Biochemist: Which surface does this binder cover? The target is phosphoglycolate phosphatase from Acidobacteriota, possibly a single domain of it: MPLIVFDLDGTIVDSRRDLADSANQLLEELGGAPLAEDEIGRMVGEGAAMLVRRALAAARLSETPSALPRFLDIYDGRLLNHTHAYEGVVDAVRAARRHARTAVLTNKPAAPSRRILAGLGLNGLFDDLIGGDGPWPRKPDPSSLLALMERAGATPRTTLLVGDSAVDHETAARAAVRCCLASWGFGYETFPADRLTGEEWIAASAADLTAMLERFFRT

The starting design is a 90-residue minibinder: MRVEDMNLDQAREEYERILEKFARYALRLSSDAVERGEVEGAGKPVEALGEAALREMAELEEALAELYAYLNALLERIREAEEEERRRRQ

Predicted starting complex, target first:
């Protein structure tokens, strides 16, 4: 069974502002100056602990164990203040579902991920979801991607990973799965171009992604 | 391994591992109390809580306190190990 796996933040949804507002509320509570939204956006993709560590360092604040749970508590109250699906992405996912099973693979915890999808009316568009708090190591470890493939009855040749960042690119490489880079995502803004092999798909837009998915399934 | 015996890489790796555990317990404590509905609003008397729920909350609070103390010991060790590495590089 073919499978299309999507990252969440920066691929399906633009969550940058809510993440930045949450991080900046944490920084303010700790006596630090706020960071620009795009700066915080560059910190996203490797899980909340890394985001918080990077934000504290950038704000020149000391590491403290209470920062991570406080960030998560703040973010829990802000999940859908500004978060929205990227233009055309819903249509691209629907197009994918005509040919494949669909799944979300994110380093964000599963519960907030599901709440975002449900709040945007998108929860019915995905057959499976693995968050960063599952029993597998987080991306770029391929284990969670391999688990999604096994559940769908997919192979590396029948699987596509769609993501906007180096984390997804590396995950796909380790799983021998083709990667499609979502160049509209905020994580793509700093993608290290020297890592490109020329075998990747790079979708310029959600409409371009739709066209690429149709080509993929024609073999 | 004892905290004082860790080198910088060991202390940082352990700190990150335990930090994730700490955050999960902290969120579980808050979420479990609300999800169970065993504390309906802040004004409900404590005697309205079931014994199992109260025991679970106490166990989570104890685990959080232990993890917090350990994390601060690791932070202190990390700072010490960073200073040791600076001295070796001079």
């Amino acid at each position: 069974m073919p499978l299309i796996v999507f990252d969440l933040d920066g691929t399906i949804v633009d969550s940058r502002r809510d993440l930045a507002d949450s991080a900046n509320q944490l920084l303010e509570e700790l006596g630090g100056a706020p960071l620009a939204e795009d700066e915080i956006g560059r910190m996203v993709g490797e899980g909340a602990a890394m985001l918080v560590r990077r934000a504290l360092a950038a704000a020149r604040l000391s590491e403290t164990p209470s920062a991570l749970p406080r960030f998560l508590d703040i973010y829990d109250g802000r999940l859908l203040n500004h978060t929205h699906a990227y233009e055309g992405v819903v249509d691209a996912v629907r197009a994918a579902r005509r040919h494949a099973r669909t799944a979300v693979l994110t380093n964000k915890p599963a519960a907030p991920s599901r709440r975002i999808l449900a709040g945007l009316g998108l929860n019915g568009l995905f057959d499976d979801l693995i968050g960063g708090d599952g029993p597998w190591p987080r991306k770029p470890d391929p284990s969670s991607l391999l688990a999604l493939m096994e559940r769908a009855g997919a192979t590396p040749r029948t699987t596509l990973l769609v993501g906007d960042s180096a984390v997804d690119h590396e995950t796909a490489a380790r799983a021998a799965v083709r990667c499609c880079l979502a160049s509209w995502g905020f994580g793509y803004e700093t993608f290290p171009a020297d890592r490109l092999t020329g075998e990747e798909w790079i979708a310029a837009s959600a409409a371009d992604l739709t066209a690429m998915l149709e080509r993929f399934f024609r073999t | 391994m004892r905290v004082e015996d860790m080198n910088l890489d060991q202390a940082r790796e352990e700190y990150e591992r335990i930090l994730e555990k700490f955050a999960r317990y902290a969120l579980r404590l808050s979420s479990d109390a609300v999800e169970r509905g065993e504390v309906e609003g802040a004004g409900k008397p404590v005697e309205a809580l079931g014994e199992a729920a109260l025991r679970e909350m106490a166990e989570l609070e104890e685990a959080l306190a232990e993890l917090y103390a350990y994390l601060n010991a690791l932070l202190e060790r990390i700072r010490e190990a960073e200073e040791e590495e600076r001295r070796r590089r001079q």

Structural biologist: Two binder helices cover a nonpolar helical patch made of target Pro65, Leu68, Pro69 and Leu72, bordered by the charged Arg53, Glu63 and Arg138. All structures and outcomes here are computed predictions, with no experimental confirmation.

Biochemist: Each round alters the best binder so far, the parent. What does p.Leu71Phe do?

Structural biologist: Leu71, on the second helix, rests against target Pro65. With phenylalanine, predicted affinity decreases sharply. No reliable binding pose emerges, perhaps because the rigid ring fits badly beside the proline.

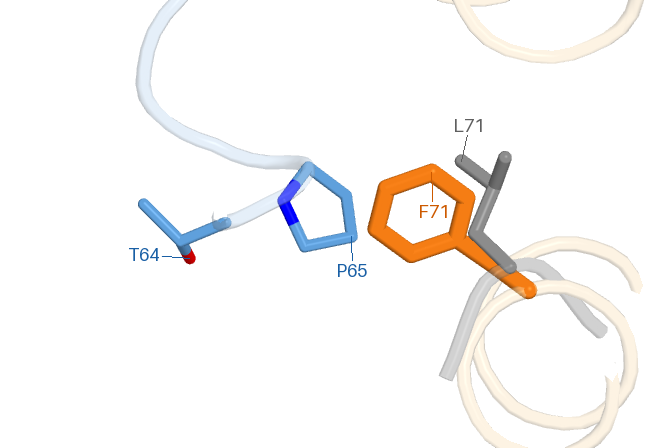
The p.Leu71Phe substitution on the parent's pose near target Pro65, with the old side chain gray, the new one orange and target residues blue. Throughout, dashed lines are the polar contacts of just the one model drawn; the discussion ignores those that don't recur across predictions.

Biochemist: What about p.Glu16Gln, p.Glu20Lys and p.Arg79Ile together?

Structural biologist: On the first helix, Glu16 and Glu20 form salt bridges with target Arg53 and Arg138, respectively; on the second, Arg79 grazes target Glu63. The variant is a much poorer predicted binder and cannot be placed with confidence. Removing acids that face arginines is a plausible cause, though no substitution is isolated.

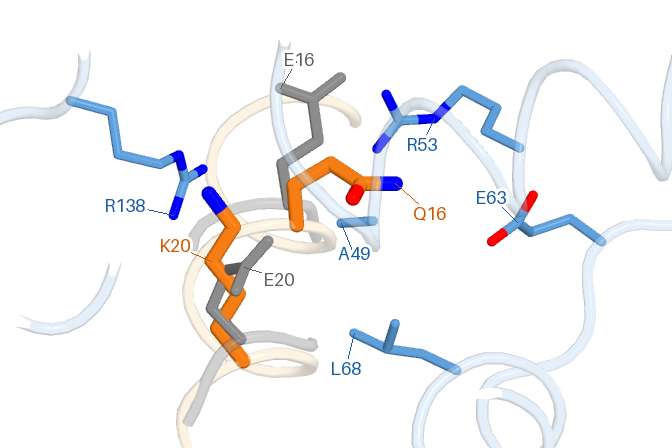
The p.Glu16Gln and p.Glu20Lys substitutions on the parent's pose, with target Arg53 and Arg138.

Biochemist: And p.Phe22Tyr?

Structural biologist: Phe22, on the first helix, lies across target Pro65 and Pro69. Predicted affinity decreases greatly, leaving no dependable pose. The added hydroxyl may be costly to bury against nonpolar proline rings.

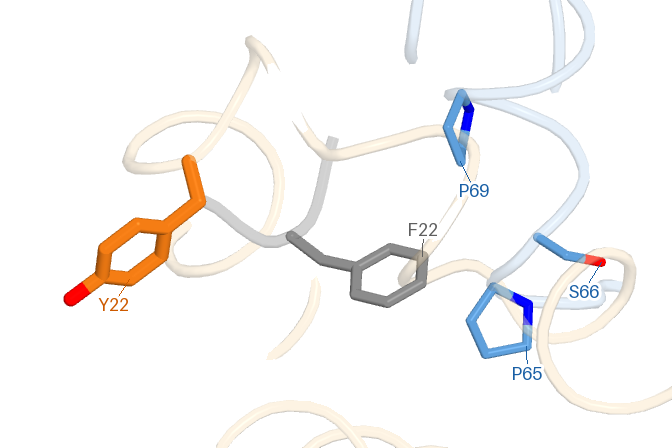
The p.Phe22Tyr substitution on the parent's pose, beside target Pro65 and Pro69.

Biochemist: How does p.Tyr68Glu fare?

Structural biologist: Binder Tyr68, on the second helix, also contacts target Pro65. This is a far better predicted binder and becomes the parent. Glu68 still touches the proline, while binder Arg12 replaces Tyr15 as the partner of target Glu63, forming a salt bridge, and sits against the like-charged target Arg53. Glutamate may suit a partly exposed edge, but these contacts do not fully explain the gain.

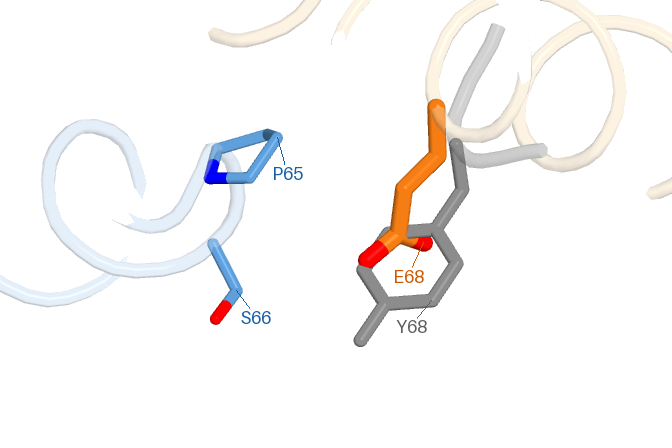
The p.Tyr68Glu substitution beside target Pro65 and Ser66.

Biochemist: With Glu68 in place, what comes of p.Leu71Arg?

Structural biologist: It replaces the leucine lying against target Pro65. Predicted affinity decreases steeply, and the binder's placement becomes uncertain. A long, charged side chain is probably ill suited to this nonpolar contact.

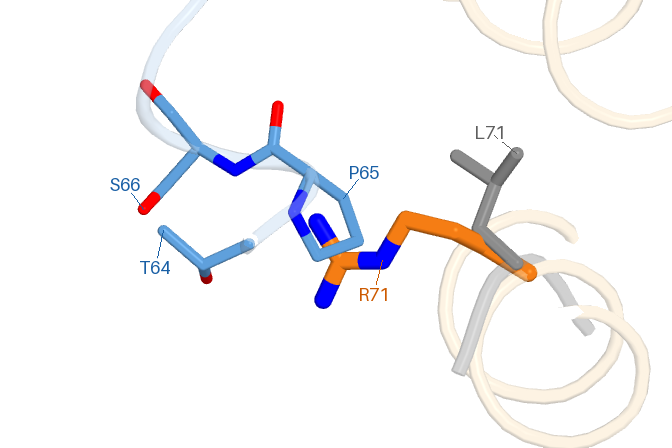
The p.Leu71Arg substitution on the parent's pose, near target Thr64, Pro65 and Ser66.

Biochemist: What happens with p.Leu19Glu, p.Phe22Tyr and p.Leu75Tyr?

Structural biologist: All three original residues touch target Pro65; Leu19 also reaches target Leu68, and Phe22 target Pro69. The result is a much poorer predicted binder. In a shifted pose, Glu19 pairs with target Arg53, Tyr22 keeps both prolines and hydrogen bonds to the Pro65 backbone, and Tyr75 has no lasting contact. The new polar bonds apparently fail to repay the lost nonpolar packing.

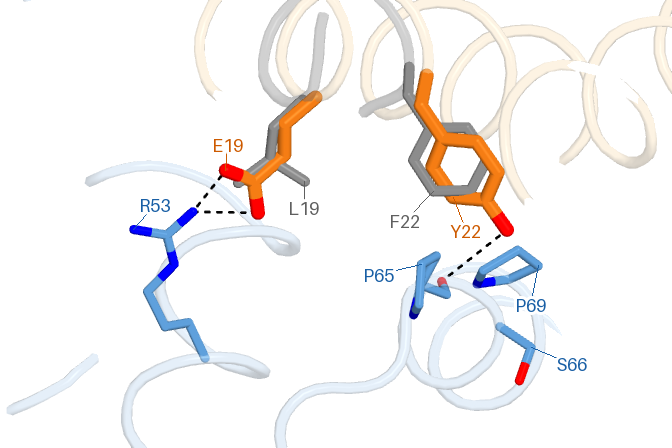
The p.Phe22Tyr and p.Leu19Glu substitutions near target Arg53, Pro65 and Pro69, with the parent laid onto the new pose.

Biochemist: And the combination of p.Arg12Tyr, p.Leu19Val and p.Phe22Asn?

Structural biologist: Arg12 meets target Glu63 and Arg53, while Leu19 and Phe22 cover the patch around target Pro65. Predicted affinity decreases by a wide margin, with no trustworthy pose. Smaller side chains may leave that patch poorly covered, although the lost salt bridge could matter too.

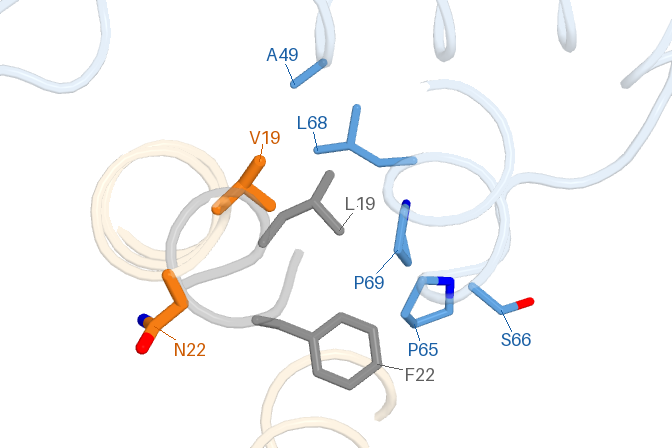
The p.Leu19Val and p.Phe22Asn substitutions on the parent's pose, with target Pro65, Leu68 and Pro69.

Biochemist: How about p.Leu19Val with p.Ala26Tyr and p.Asn72Ala?

Structural biologist: Leu19 touches target Pro65 and Leu68, Ala26 touches target Pro69, and Asn72, on the second helix, meets target Pro65. This variant is a far poorer predicted binder, lacking a convincing pose. A gap at position 19 or crowding at 26 could contribute, but the effects cannot be separated here.

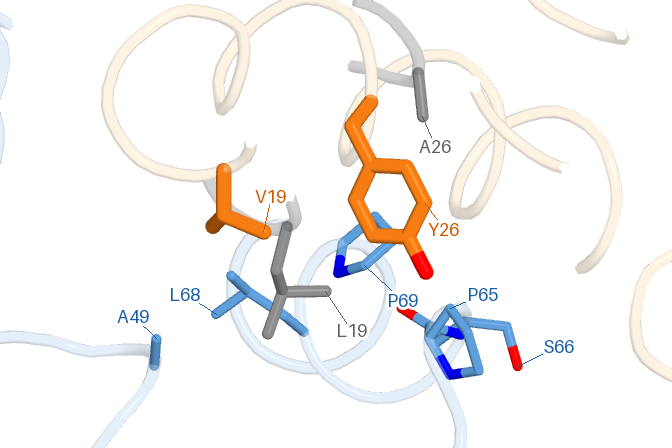
The p.Leu19Val and p.Ala26Tyr substitutions on the parent's pose, facing target Pro65, Leu68 and Pro69.

Biochemist: What does p.Phe22Ile do alone?

Structural biologist: It removes the ring spanning target Pro65 and Pro69. There is a large decrease in predicted affinity, and no pose is well supported. Since tyrosine also fares badly, the site seems to need a flat, wholly nonpolar ring.

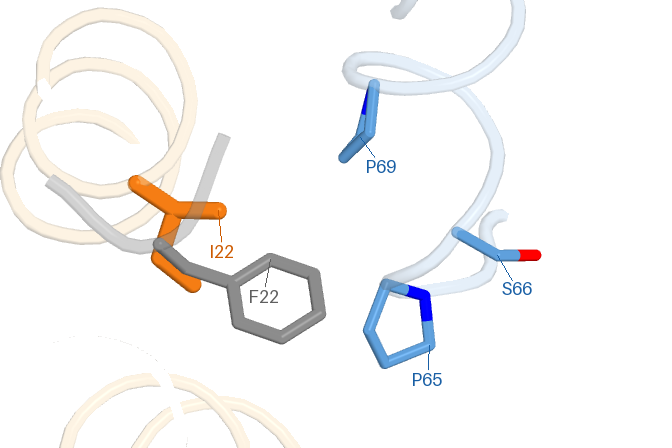
The p.Phe22Ile substitution beside target Pro65 and Pro69.

Biochemist: And p.Glu16Asp, p.Phe22Asn and p.Asn72Trp?

Structural biologist: Glu16 pairs with target Arg53, close to target Glu63, while Phe22 and Asn72 share target Pro65. Together the substitutions give a much poorer predicted binder with no settled placement. Losing Phe22 may be enough, though a shorter acid and a bulky tryptophan could add to the cost.

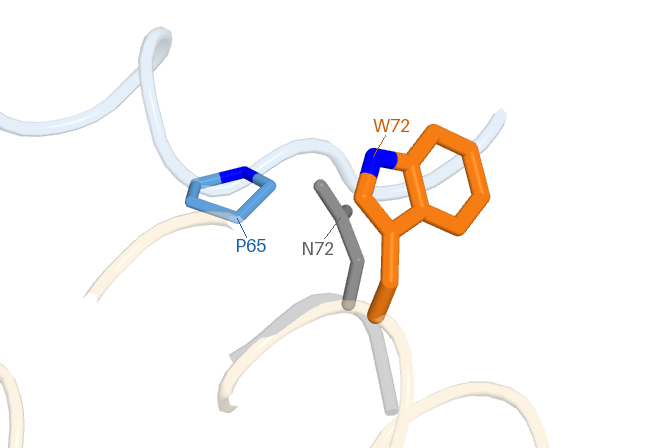
The p.Asn72Trp substitution on the parent's pose, near target Pro65.

Biochemist: What is the outcome of p.Leu19Tyr?

Structural biologist: Leu19 sits on the first helix against target Pro65 and Leu68. Predicted affinity increases, making this the parent. The pose shifts: Tyr19 lies against target Arg53, and binder Arg12 leaves both that arginine and target Glu63. Binder Tyr15 regains its hydrogen bond to Glu63 and also touches target Pro65. An aromatic ring is probably a better neighbor for Arg53 than another positive charge.

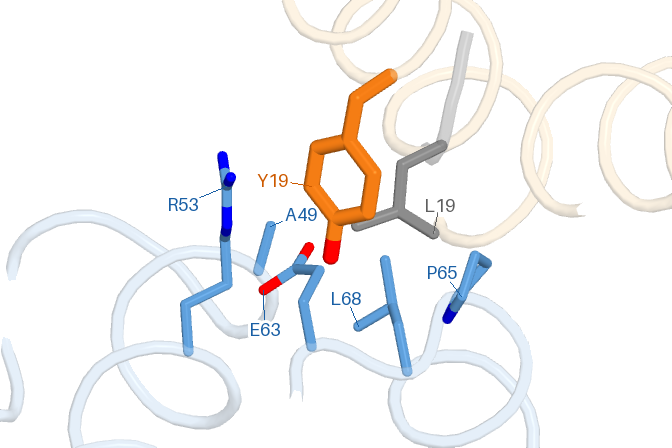
The p.Leu19Tyr substitution among target Arg53, Glu63, Pro65 and Leu68.

Biochemist: On that parent, what about p.Asn72Ile?

Structural biologist: Binder Asn72 now only brushes target Pro65. The variant is a poorer predicted binder. Ile72 makes no persistent contact, and on the other helix Leu27 and Arg28 lose target Asp133, while Ser31 loses its hydrogen bond to the backbone of target Ala110. The local contacts do not explain these distant losses.

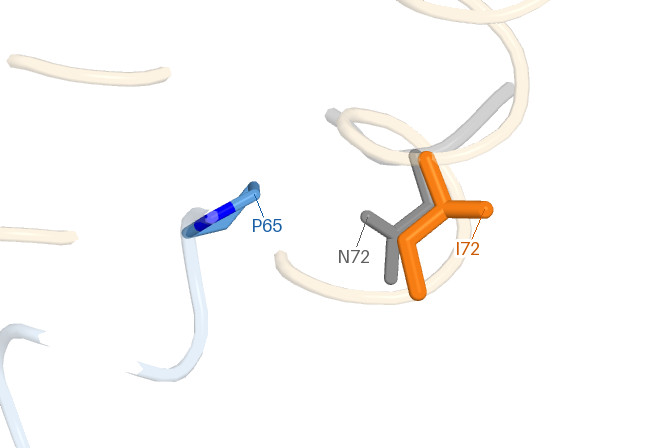
The p.Asn72Ile substitution near target Pro65.

Biochemist: How do p.Tyr19Met, p.Leu27Trp and p.Ser30Asp fare?

Structural biologist: Tyr19 contacts target Arg53; Leu27 contacts target Leu72, Pro109 and Asp133; and Ser30 shares that leucine. Predicted affinity decreases markedly. Met19 turns to target Leu68, Trp27 trades target Asp133 for Ala48, and Asp30 lies near target Asp76. Binder Ser31 also loses its hydrogen bonds to the target backbone. Repulsion between the aspartates is one of several possible causes.

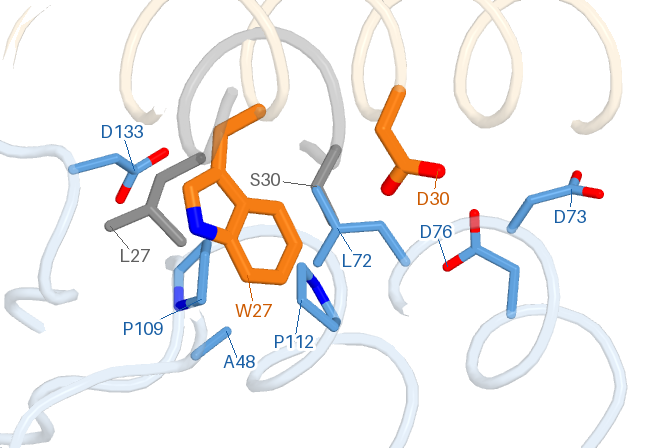
The p.Leu27Trp and p.Ser30Asp substitutions with target Ala48, Leu72, Asp76 and Pro109.

Biochemist: What about p.Arg24Ser, p.Asp32Leu and p.Gly37Arg?

Structural biologist: None of these first-helix positions has a stable target contact in the parent. The variant is a better predicted binder, so all three substitutions carry forward. Arg37 forms salt bridges with target Asp73 and Asp76, Ser24 skims target Arg138, and Leu32 has no steady partner. Binder Arg28 also gains a salt bridge to target Asp133. The added charge pairing is a likely reason, but Arg37 cannot be credited alone.

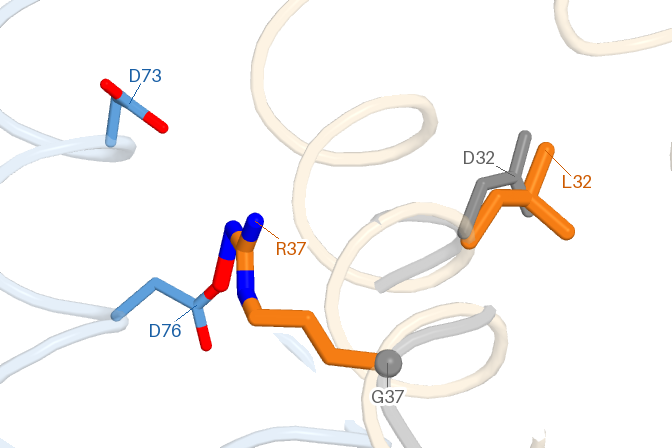
The p.Gly37Arg and p.Asp32Leu substitutions with target Asp73 and Asp76.

Biochemist: And p.Ser30Ala?

Structural biologist: Ser30 rests on target Leu72. Predicted affinity is essentially unchanged, and the parent stays. Ala30 keeps that contact, suggesting the hydroxyl is dispensable, although binder Val34 loses target Asp76 and Arg37 loses its bridge to target Asp73.

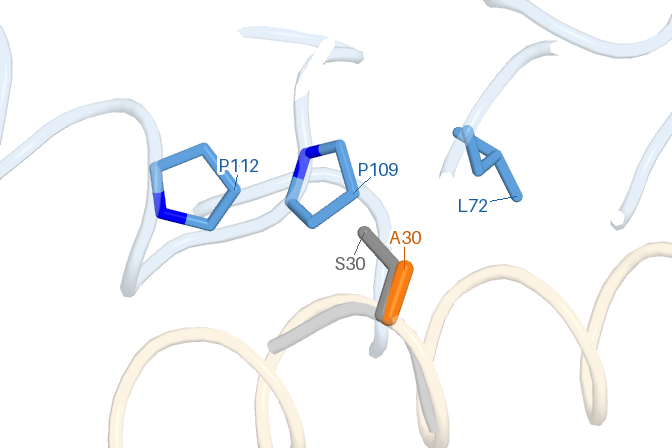
The p.Ser30Ala substitution near target Leu72, Pro109 and Pro112.

Biochemist: What does p.Leu71Tyr give?

Structural biologist: Leu71 still leans on target Pro65. Tyrosine makes a poorer predicted binder. It keeps the proline contact, but other contacts rearrange: binder Tyr19 gains a hydrogen bond to the target backbone, Ser31 loses one, and Arg37 approaches the like-charged target Arg115. As with phenylalanine and arginine, a side chain larger than leucine seems to fit less well.

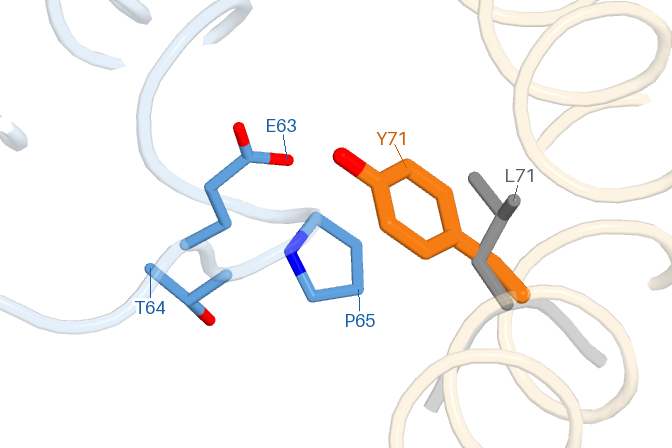
The p.Leu71Tyr substitution beside target Glu63, Thr64 and Pro65.

Biochemist: How does p.Ala26Tyr behave by itself?

Structural biologist: In this parent, Ala26 touches target Leu68. Predicted affinity decreases strongly. Tyr26 reaches target Pro69 and Leu72, but binder Arg28, Ser31 and Val34 each lose a contact. The large ring may wedge that stretch of helix away from the target.

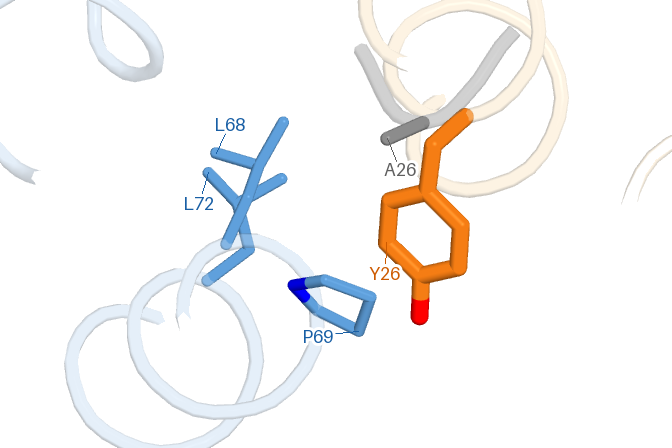
The p.Ala26Tyr substitution with target Leu68, Pro69 and Leu72.

Biochemist: And p.Ala23Leu?

Structural biologist: Ala23, on the first helix, is just within reach of target Ala49, Leu68 and Arg138. The variant is a comparable predicted binder, so the parent is kept. Leu23 fits against all three, and its neighbors gain contacts too. Why the extra packing brings no benefit is unclear.

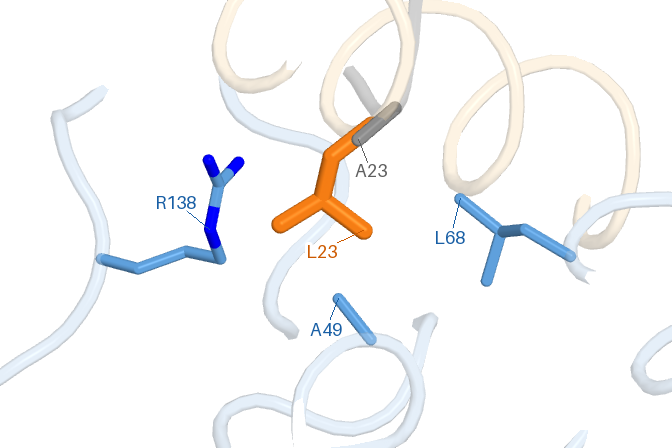
The p.Ala23Leu substitution among target Ala49, Leu68 and Arg138.

Biochemist: Which design is best overall?

Structural biologist: The one carrying p.Tyr68Glu, p.Leu19Tyr, p.Arg24Ser, p.Asp32Leu and p.Gly37Arg. It is a far better predicted binder than the start, with a confidently modelled interface. Its sequence is: MRVEDMNLDQAREEYERIYEKFASYALRLSSLAVERREVEGAGKPVEALGEAALREMAELEEALAELEAYLNALLERIREAEEEERRRRQ

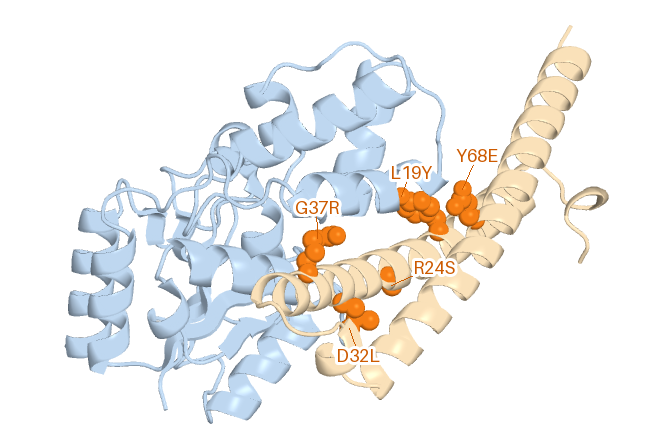
The final complex, with the target pale blue, the binder pale orange and side chains that differ from the start as orange spheres.

Biochemist: So what does this target want from a binder?

Structural biologist: The predictions favor a close, nonpolar fit around target Pro65 and Pro69, supplied by binder Phe22, Leu71 and Leu75. Beside that patch, they prefer glutamate to tyrosine at binder position 68 and tyrosine to leucine at 19. Binder Tyr19 and Glu16 engage target Arg53, while Tyr15 hydrogen bonds to target Glu63.

Farther along the first helix, the favored design sets Leu27 against target Leu72 and Pro109, Ser31 against the backbone of target Ala110 and Ala111, and Arg28 and Arg37 opposite the target's aspartates. Binder position 26 appears to need a small side chain, whereas 30 accepts serine or alanine and 23 accepts alanine or leucine.

The predictions argue against replacing Phe22, enlarging Ala26 or Leu71, or putting isoleucine at binder position 72. Less certainly, since the evidence comes from combined substitutions, they discourage removing the acids at binder positions 16 and 20 or placing an acid beside target Asp76.